# Shaping a minibinder around an exposed phenylalanine of a sigma-70 factor

A phenylalanine projects from one helix of the target, and all three helices of a 94-residue minibinder gather around it. The target is a DNA-directed RNA polymerase sigma-70 factor from Verrucomicrobiota.

Target sequence: MFLSKAKKKSAWVQTALERFERPLLQYALSILQDLDRAKDTVQETFMRLHTQDQAAIEGHLSPWLFTVCRNCALKSLKKEDRYIYVEHEEFEHRRVDNVSPLQEMSRRETVERLMKHVKGLPKNQQEVVRLRFHGSHSYLEISQITGLSVGNVGFILNAAMRNLRGKMERDDKDEKIIYLAKRAAS

Starting binder: GAAALSADFFGGFDLNDPEDREKLERFFDIVEEEFEEFFDELDAEDDDDELREIAEEAFEEMAEILEAFGGDREYFGDSEDLADESIEEYKADQ

This is the structural model for those sequences.
Amino acid sequence: MFLSKAKKKSAWVQTALERFERPLLQYALSILQDLDRAKDTVQETFMRLHTQDQAAIEGHLSPWLFTVCRNCALKSLKKEDRYIYVEHEEFEHRRVDNVSPLQEMSRRETVERLMKHVKGLPKNQQEVVRLRFHGSHSYLEISQITGLSVGNVGFILNAAMRNLRGKMERDDKDEKIIYLAKRAAS
Amino acid sequence: GAAALSADFFGGFDLNDPEDREKLERFFDIVEEEFEEFFDELDAEDDDDELREIAEEAFEEMAEILEAFGGDREYFGDSEDLADESIEEYKADQ
């Protein structure tokens, strides 16, 4: 260990920013549906991280970041609640992945199909699914982030996955029918 | 606040302890299988009183499983409240 405590903390926060900035922005955007407010929320989240003791939170950094981000976003949303008509516009989130091109295409296609159906879920199911897939959070971590009981998170997530599974199977059936029709015509 | 995100969040489990992490992973695997069976049972039933009873018993069993892994069932949630909320949502999804 050769860095001063201040330099080591700055490097740690920078590493966290590089890793979590985009996932947090996507999550904040799903709550606020306003890119500028989502950016401000993520910036505040990292300002709060800078005041934290690394040893106290490094073992649960992701759920901590998502919890603070969620709280800041909801607080921002409540300030604008009175007169802002928030349409349910689904913002397309830009993703940056560093996976092999072939595996990335297959995985990305599956995730894109999944996320199309997430927008059709009840709002509580949408949030839990996003926390599960975008943040890779466990039931416990989602419970911490949302304030829901673990049992409630478990029900919501599994109800959502059951709904998504049914929708994905129906789409696969439709795509298979189209594929078979094209083959018959050739 | 930040204090709410201590390492001992899940009812006495330490997320930095590999043994506790392994216990929690096994618990979640069991819970996911129990939920699949739970939804299959709900799908086979149309009576509201039976739906609620099925749900309450399932949540009670899951809470008992958490205790068997050393967790505090209070963090899982009250089985009657979970059943009420879950059946209302399940029926809305149908």
């Amino acid at each position: 260990m050769f860095l001063s405590k201040a330099k080591k903390k700055s490097a740690w926060v920078q590493t966290a920013l590089e890793r979590f900035e985009r996932p947090l922005l996507q999550y904040a955007l799903s709550i606020l549906q306003d890119l500028d407010r989502a950016k401000d929320t993520v910036q505040e989240t990292f300002m709060r991280l800078h005041t934290q003791d690394q040893a106290a939170i490094e073992g649960h950094l992701s759920p901590w970041l998502f919890t603070v981000c969620r709280n800041c976003a909801l607080k921002s949303l409540k300030k604008e609640d009175r007169y802002i008509y928030v349409e349910h516009e689904e913002f397309e989130h830009r993703r940056v992945d560093n996976v092999s091109p072939l595996q990335e295409m297959s995985r990305r296609e599956t995730v894109e199909r999944l996320m199309k159906h997430v927008k059709g879920l009840p709002k509580n199911q949408q949030e839990v699914v996003r926390l599960r897939f975008h943040g890779s959070h466990s039931y416990l971590e989602i419970s911490q982030i949302t304030g829901l009981s673990v049992g409630n998170v478990g029900f919501i997530l599994n109800a959502a996955m059951r709904n998504l599974r049914g929708k994905m199977e129906r789409d696969d059936k439709d795509e298979k029918i189209i594929y078979l029709a094209k083959r018959a015509a050739s | 606040g930040a204090a709410a995100l201590s390492a001992d969040f899940f009812g006495g489990f330490d997320l930095n302890d590999p043994e506790d992490r392994e216990k929690l992973e096994r618990f979640f695997d069991i819970v996911e299988e129990e939920f699949e069976e739970f939804f299959d049972e709900l799908d086979a039933e149309d009576d509201d009183d039976e739906l609620r009873e099925i749900a309450e018993e399932a949540f009670e069993e899951m809470a008992e499983i958490l205790e068997a892994f050393g967790g505090d069932r209070e963090y899982f949630g009250d089985s009657e409240d979970l059943a009420d909320e879950s059946i209302e949502e399940y029926k809305a999804d149908q």

That residue is the target's Phe155, met by the binder's Phe35, Phe38, Phe39, Phe59, Ser86 and Glu89. The target also offers a largely hydrophobic patch at Tyr139, Leu140 and Val150, and positive charges at Arg132, Arg162 and Arg165. All structures and binding outcomes here are computed, and none has been tested by experiment.

Each step compares one binder mutation with the reference, the best design up to that point.

## 1. Tryptophan in place of Leu66

With tryptophan here in helix 2, the design is predicted to bind far more tightly than the starting binder. Leucine makes no lasting target contact, whereas tryptophan reaches the target's Val150, probably because its larger ring system covers hydrophobic surface beyond leucine's reach. Elsewhere, binder Leu24 settles against target Leu140, and binder Leu5 loses its backbone hydrogen bond to target His60. This variant becomes the reference.

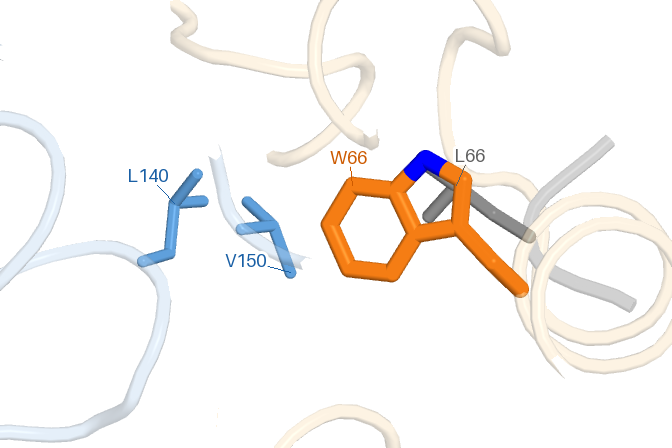
Tryptophan (orange) in place of Leu66 (gray), with the target's Leu140 and Val150 in blue. Throughout, dashed lines are the polar contacts of just the one model drawn; the description keeps to bonds found in a majority of the models.

## 2. Proline in place of Ala2

Proline near the binder's N-terminus leaves predicted affinity about the same. Neither residue holds a contact with the target, so any stiffening of this loop seems to matter little. Alanine stays.

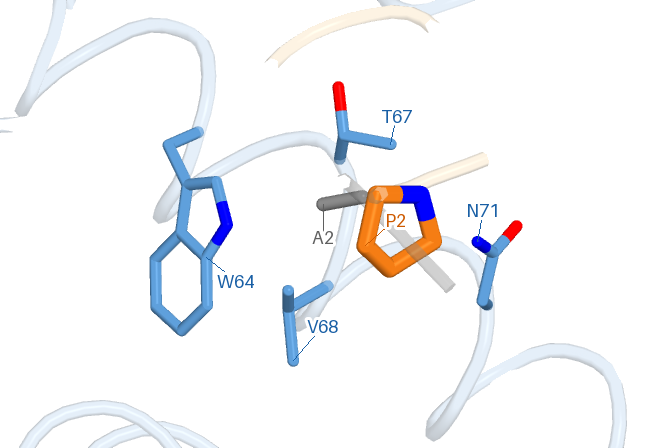
Proline in place of Ala2, with target Trp64, Thr67, Val68 and Asn71.

## 3. Glutamate in place of Phe28

Predicted affinity is higher with glutamate at this helix 1 position. The phenylalanine lies against the target's Arg132 and Tyr139. Glutamate forms a salt bridge with that arginine, touches target Ser138 and Tyr139, and hydrogen-bonds to the tyrosine's backbone. A carboxylate plausibly fits better because it satisfies both a positive charge and a backbone donor.

The binder's Phe27, Asp40 and Trp66 also gain contacts with the target's Val150, Arg162 and Leu140, respectively. Glu28 joins Trp66 in the reference.

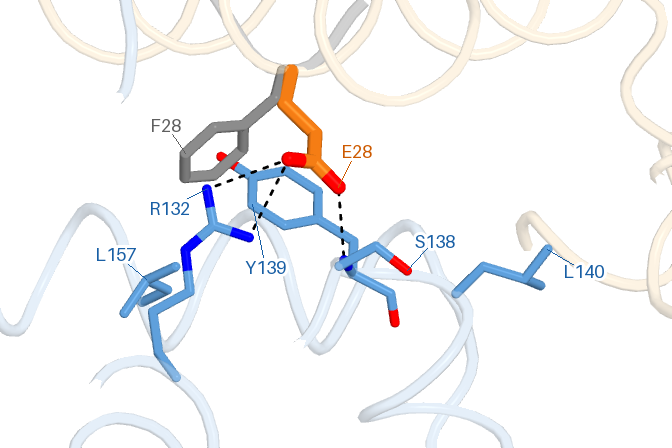
Glutamate in place of Phe28, with target Arg132, Ser138, Tyr139, Leu140 and Leu157.

## 4. Leucine in place of Tyr75

The leucine variant is predicted to bind about as well as the reference. This loop residue hydrogen-bonds to target Val150 from backbone to backbone, and the bond survives removal of the ring, which may explain the tolerance. Tyrosine is retained.

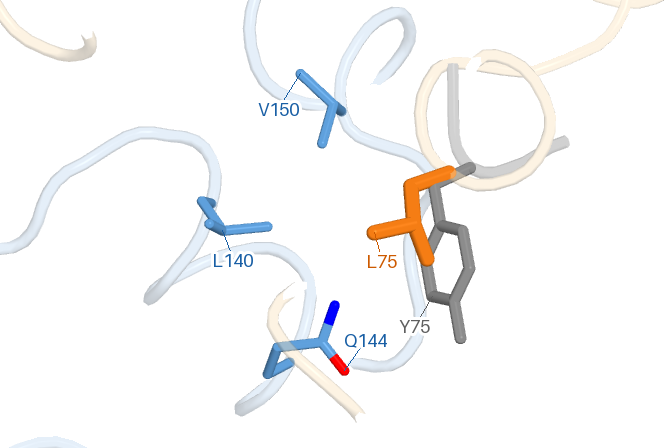
Leucine in place of Tyr75, with target Leu140, Gln144 and Val150.

## 5. Aspartate in place of Glu32

Shortening this helix 1 acid to aspartate makes no real difference to predicted binding. In the reference, glutamate only grazes target Asn158 and Lys182, while aspartate hydrogen-bonds to target Tyr139 and Asn158. The binder's Phe27 and Val31 lose touch with that tyrosine, however, perhaps cancelling the gain. The mutation is set aside.

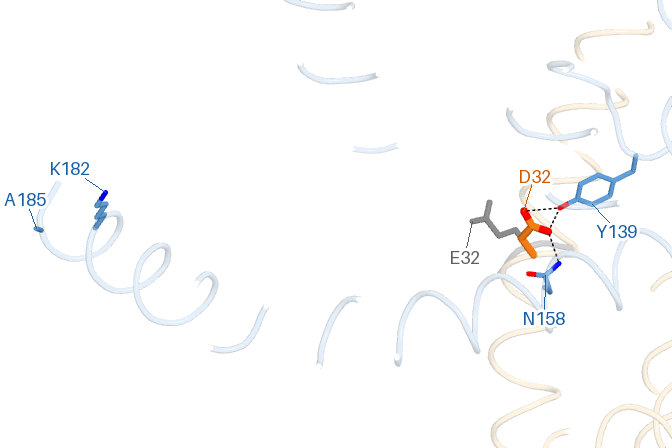
Aspartate in place of Glu32, with target Tyr139, Asn158, Lys182 and Ala185.

## 6. Leucine in place of Phe10

Predicted affinity holds steady with leucine in this part of the N-terminal loop. It rests against target Leu140 and Gln144 as phenylalanine does, so those contacts do not require a ring. Binder Glu89 loses its hydrogen bond to target Gln125 without evident cost. The reference stands.

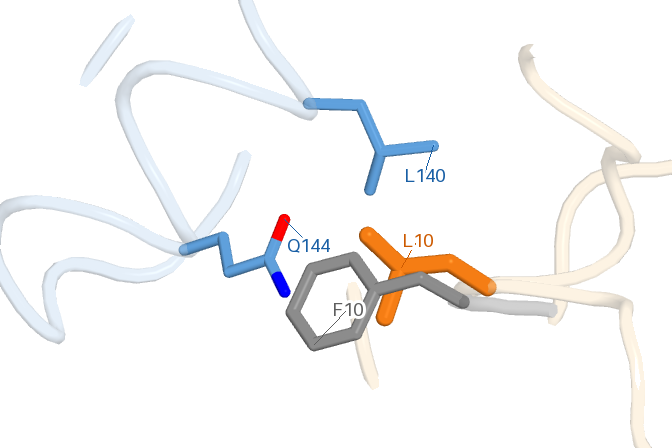
Leucine in place of Phe10, with target Leu140 and Gln144.

## 7. Aspartate in place of Asn16

With aspartate at this loop position, the binder is predicted to bind much as before. The two residues have similar shapes and both touch target Gly59, and the added charge finds no partner. Asparagine remains.

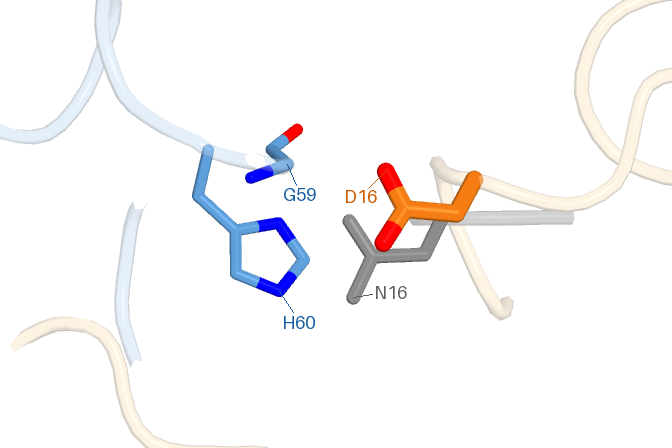
Aspartate in place of Asn16, with target Gly59 and His60.

## 8. Tyrosine in place of Phe10

The tyrosine variant is predicted to bind neither better nor worse. Its ring keeps the contacts with target Leu140 and Gln144, while its hydroxyl picks up no hydrogen bond across the interface. It is not carried forward.

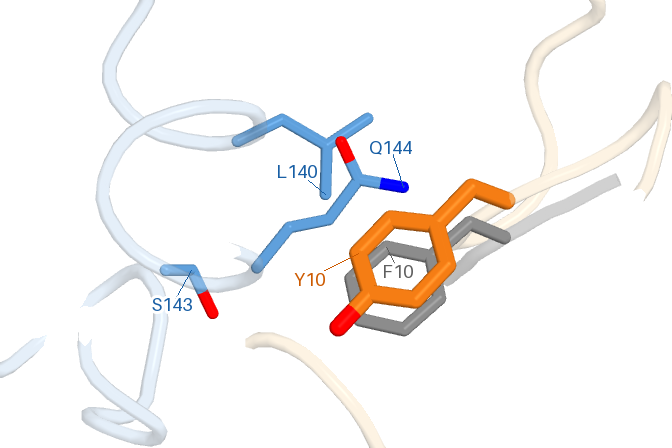
Tyrosine in place of Phe10, with target Leu140, Ser143 and Gln144.

## 9. Tyrosine in place of Phe76

Tyrosine in the loop before helix 3 leaves predicted affinity level. Either residue lies over target Val150 and Gly151 and uses its backbone to hydrogen-bond with target Ser149 and Gly151. Binder Glu36 and Glu85 gain polar contacts with target Arg162 and Asn152, respectively, while binder Phe27 leaves target Val150. The reference keeps phenylalanine.

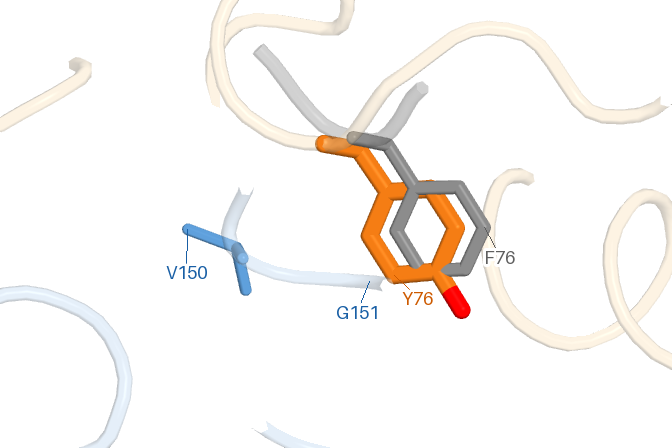
Tyrosine in place of Phe76, with target Val150 and Gly151.

## 10. Lysine in place of Leu5

Lysine in the N-terminal loop has little effect on predicted binding. Leucine touches target Thr67, whereas lysine finds no stable partner, and the bond from binder Glu89 to target Gln125 also lapses. The leucine contact therefore looks peripheral. The reference is unchanged.

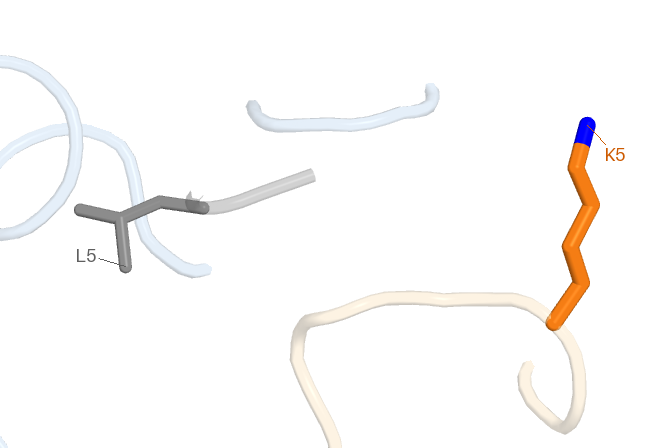
Lysine in place of Leu5, with the old binder overlaid on the new pose and no target residue near enough to draw.

## 11. Aspartate in place of Phe39

Predicted affinity is about the same with aspartate here in helix 1. The ring spans target Phe155, Asn158, Ala159 and Arg162; aspartate instead hydrogen-bonds to the asparagine and forms a salt bridge with the arginine. Binder Glu32 also pairs with target Arg132, while other binder side chains lose contacts with target Tyr139 and Phe155. Polar gains may be offsetting lost packing. Phenylalanine stays.

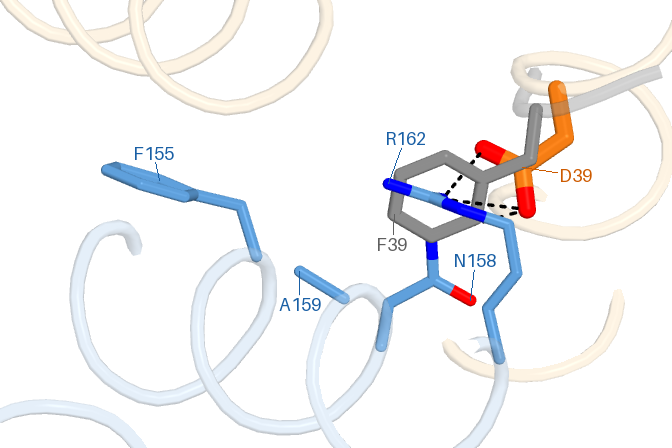
Aspartate in place of Phe39, with target Phe155, Asn158, Ala159 and Arg162.

## 12. Aspartate in place of Glu36

This helix 1 aspartate variant is predicted to bind about as tightly as the reference. Both acids merely brush target Arg162 and Arg165, so the charge is preserved and there seems to be little to disturb. Glutamate is retained.

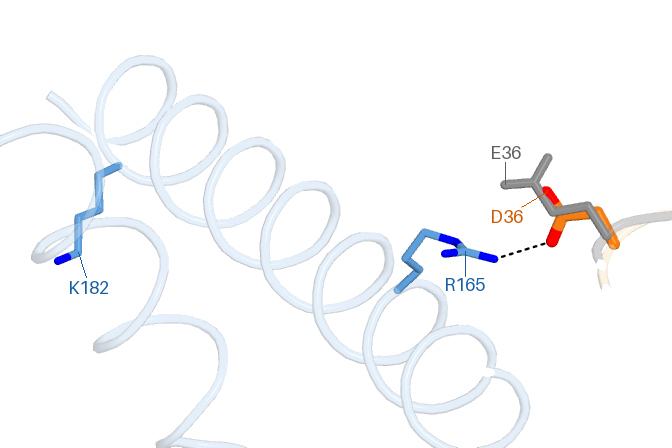
Aspartate in place of Glu36, with target Arg165 and Lys182.

## 13. Leucine in place of Ala7

Enlarging this loop residue to leucine brings no appreciable change in predicted affinity. A glancing contact with target His60 gives way to an equally faint one with target Gln144, so the extra bulk apparently buries little surface. Alanine remains.

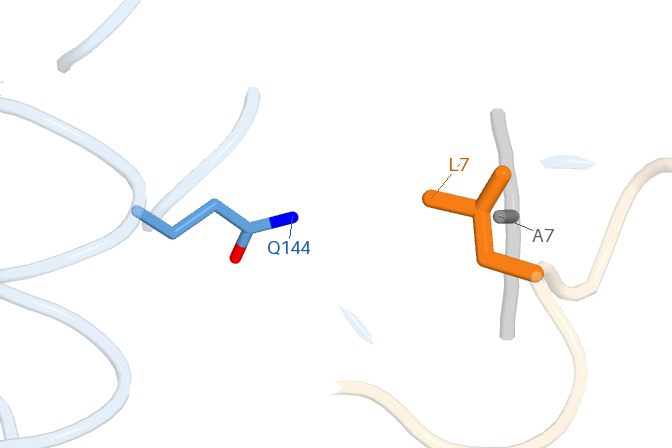
Leucine in place of Ala7, with target Gln144.

## 14. Leucine in place of Tyr90

Leucine here in helix 3 gives much the same predicted binding. It sits against target Phe155, which tyrosine only skims. That ring is already well surrounded, which may be why another neighbor adds little. The mutation is not kept.

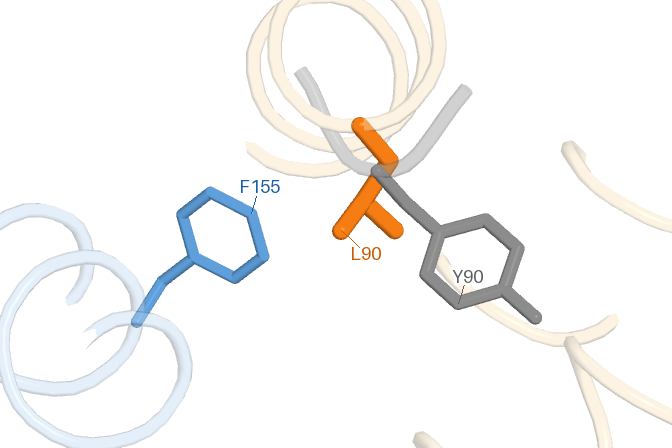
Leucine in place of Tyr90, with target Phe155.

## 15. Asparagine in place of Phe10

With asparagine in this loop, predicted affinity stays near that of the reference. The smaller, polar residue loses target Gln144 and scarcely reaches target Leu140. Either the ring contributes little, or new contacts compensate, such as binder Leu15 with target Glu141 and binder Glu36 with target Arg162. The reference stands.

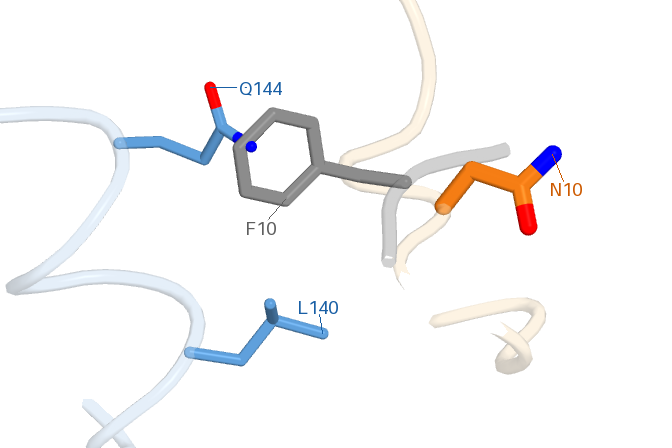
Asparagine in place of Phe10, with target Leu140 and Gln144.

## 16. Serine in place of Asp93

Serine at the end of helix 3 leaves predicted binding essentially unchanged. Aspartate's hydrogen bond to target Gln125 disappears, while binder Glu36 gains a salt bridge with target Arg162. A bond near the chain end may be worth little if water competes for it. Aspartate stays.

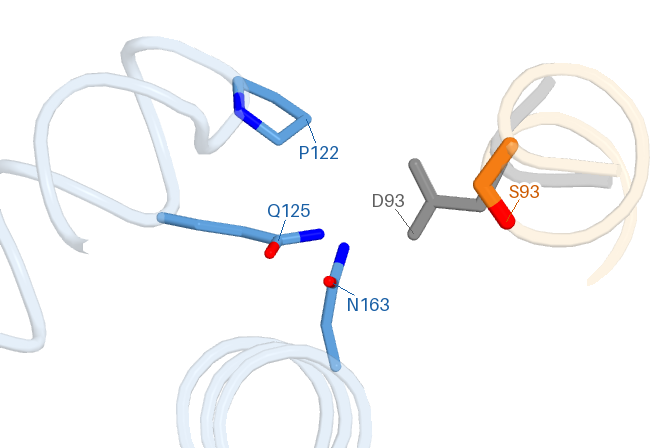
Serine in place of Asp93, with target Pro122, Gln125 and Asn163.

## 17. Threonine in place of Phe10

The threonine variant is predicted to bind comparably to the reference. Like asparagine, it keeps only a faint contact with target Leu140. The binder's neighboring Phe9 now meets target Gln144, suggesting that the loop can adjust to a missing ring. Threonine is not adopted.

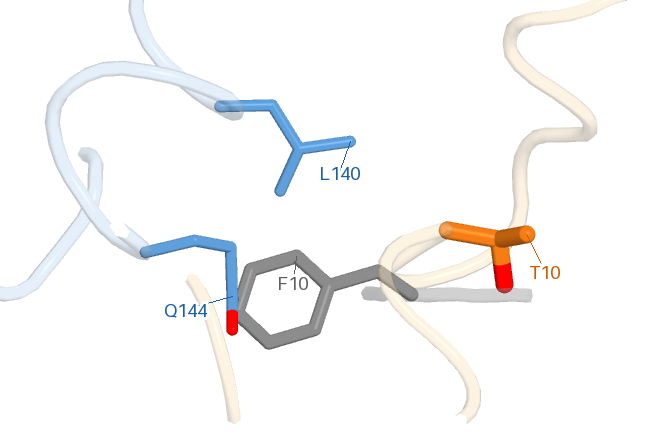
Threonine in place of Phe10, with target Leu140 and Gln144.

## 18. Tyrosine in place of Val31

Predicted affinity hardly moves with tyrosine at this helix 1 position. It keeps valine's contact with target Tyr139, extends to target Gly154 and Phe155, and hydrogen-bonds to the target backbone at Gly151 and Phe155. Meanwhile binder Phe27 loses target Tyr139, and binder Phe35 loses target Gly154 and Asn158, so the larger ring may simply displace its neighbors. Valine remains.

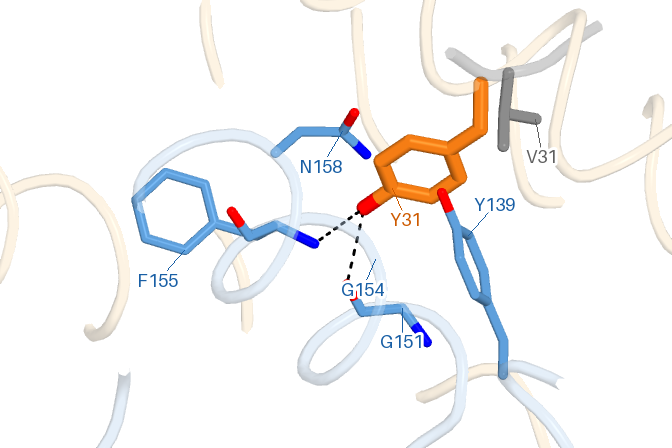
Tyrosine in place of Val31, with target Tyr139, Gly151, Gly154, Phe155 and Asn158.

## What the target asks of a binder

The best design overall comes from step 3. It carries Trp66 and Glu28 and is predicted to bind far more tightly than the starting binder.

Final binder: GAAALSADFFGGFDLNDPEDREKLERFEDIVEEEFEEFFDELDAEDDDDELREIAEEAFEEMAEIWEAFGGDREYFGDSEDLADESIEEYKADQ

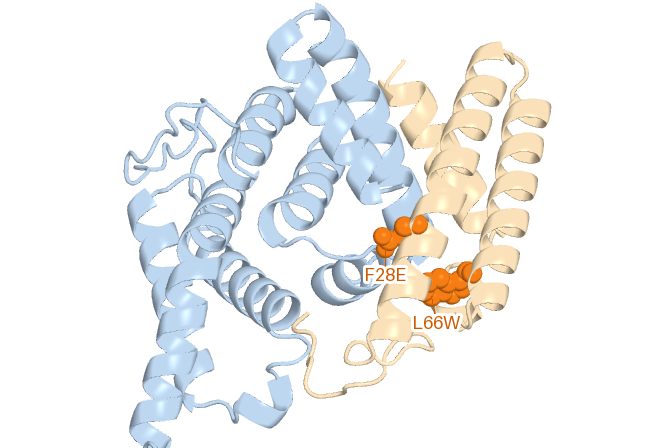
The final complex, with the target pale blue, the binder pale orange and the side chains that differ from the start as orange spheres.

The predictions favor a large hydrophobic side chain such as tryptophan at binder position 66, reaching target Val150 and Leu140. They also favor glutamate at binder position 28, where it engages target Arg132 and the backbone of target Tyr139.

In the modelled interface, binder Phe35, Phe38 and Phe59 surround target Phe155, binder Asp40 and Asp43 pair with target Arg162, and the backbone of binder residues 75 and 76 bonds to target Ser149 through Gly151. These features seem sensible to preserve, though no step isolates their worth. Binder position 39 accepts either a ring or an acid, and the tested N-terminal loop positions are permissive.

No mutation here is predicted to bind clearly worse, so the main thing to avoid is a return to leucine at binder position 66 or phenylalanine at 28. The predictions also give no reward for added bulk at the rim, or for new contacts that come at a neighbor's expense.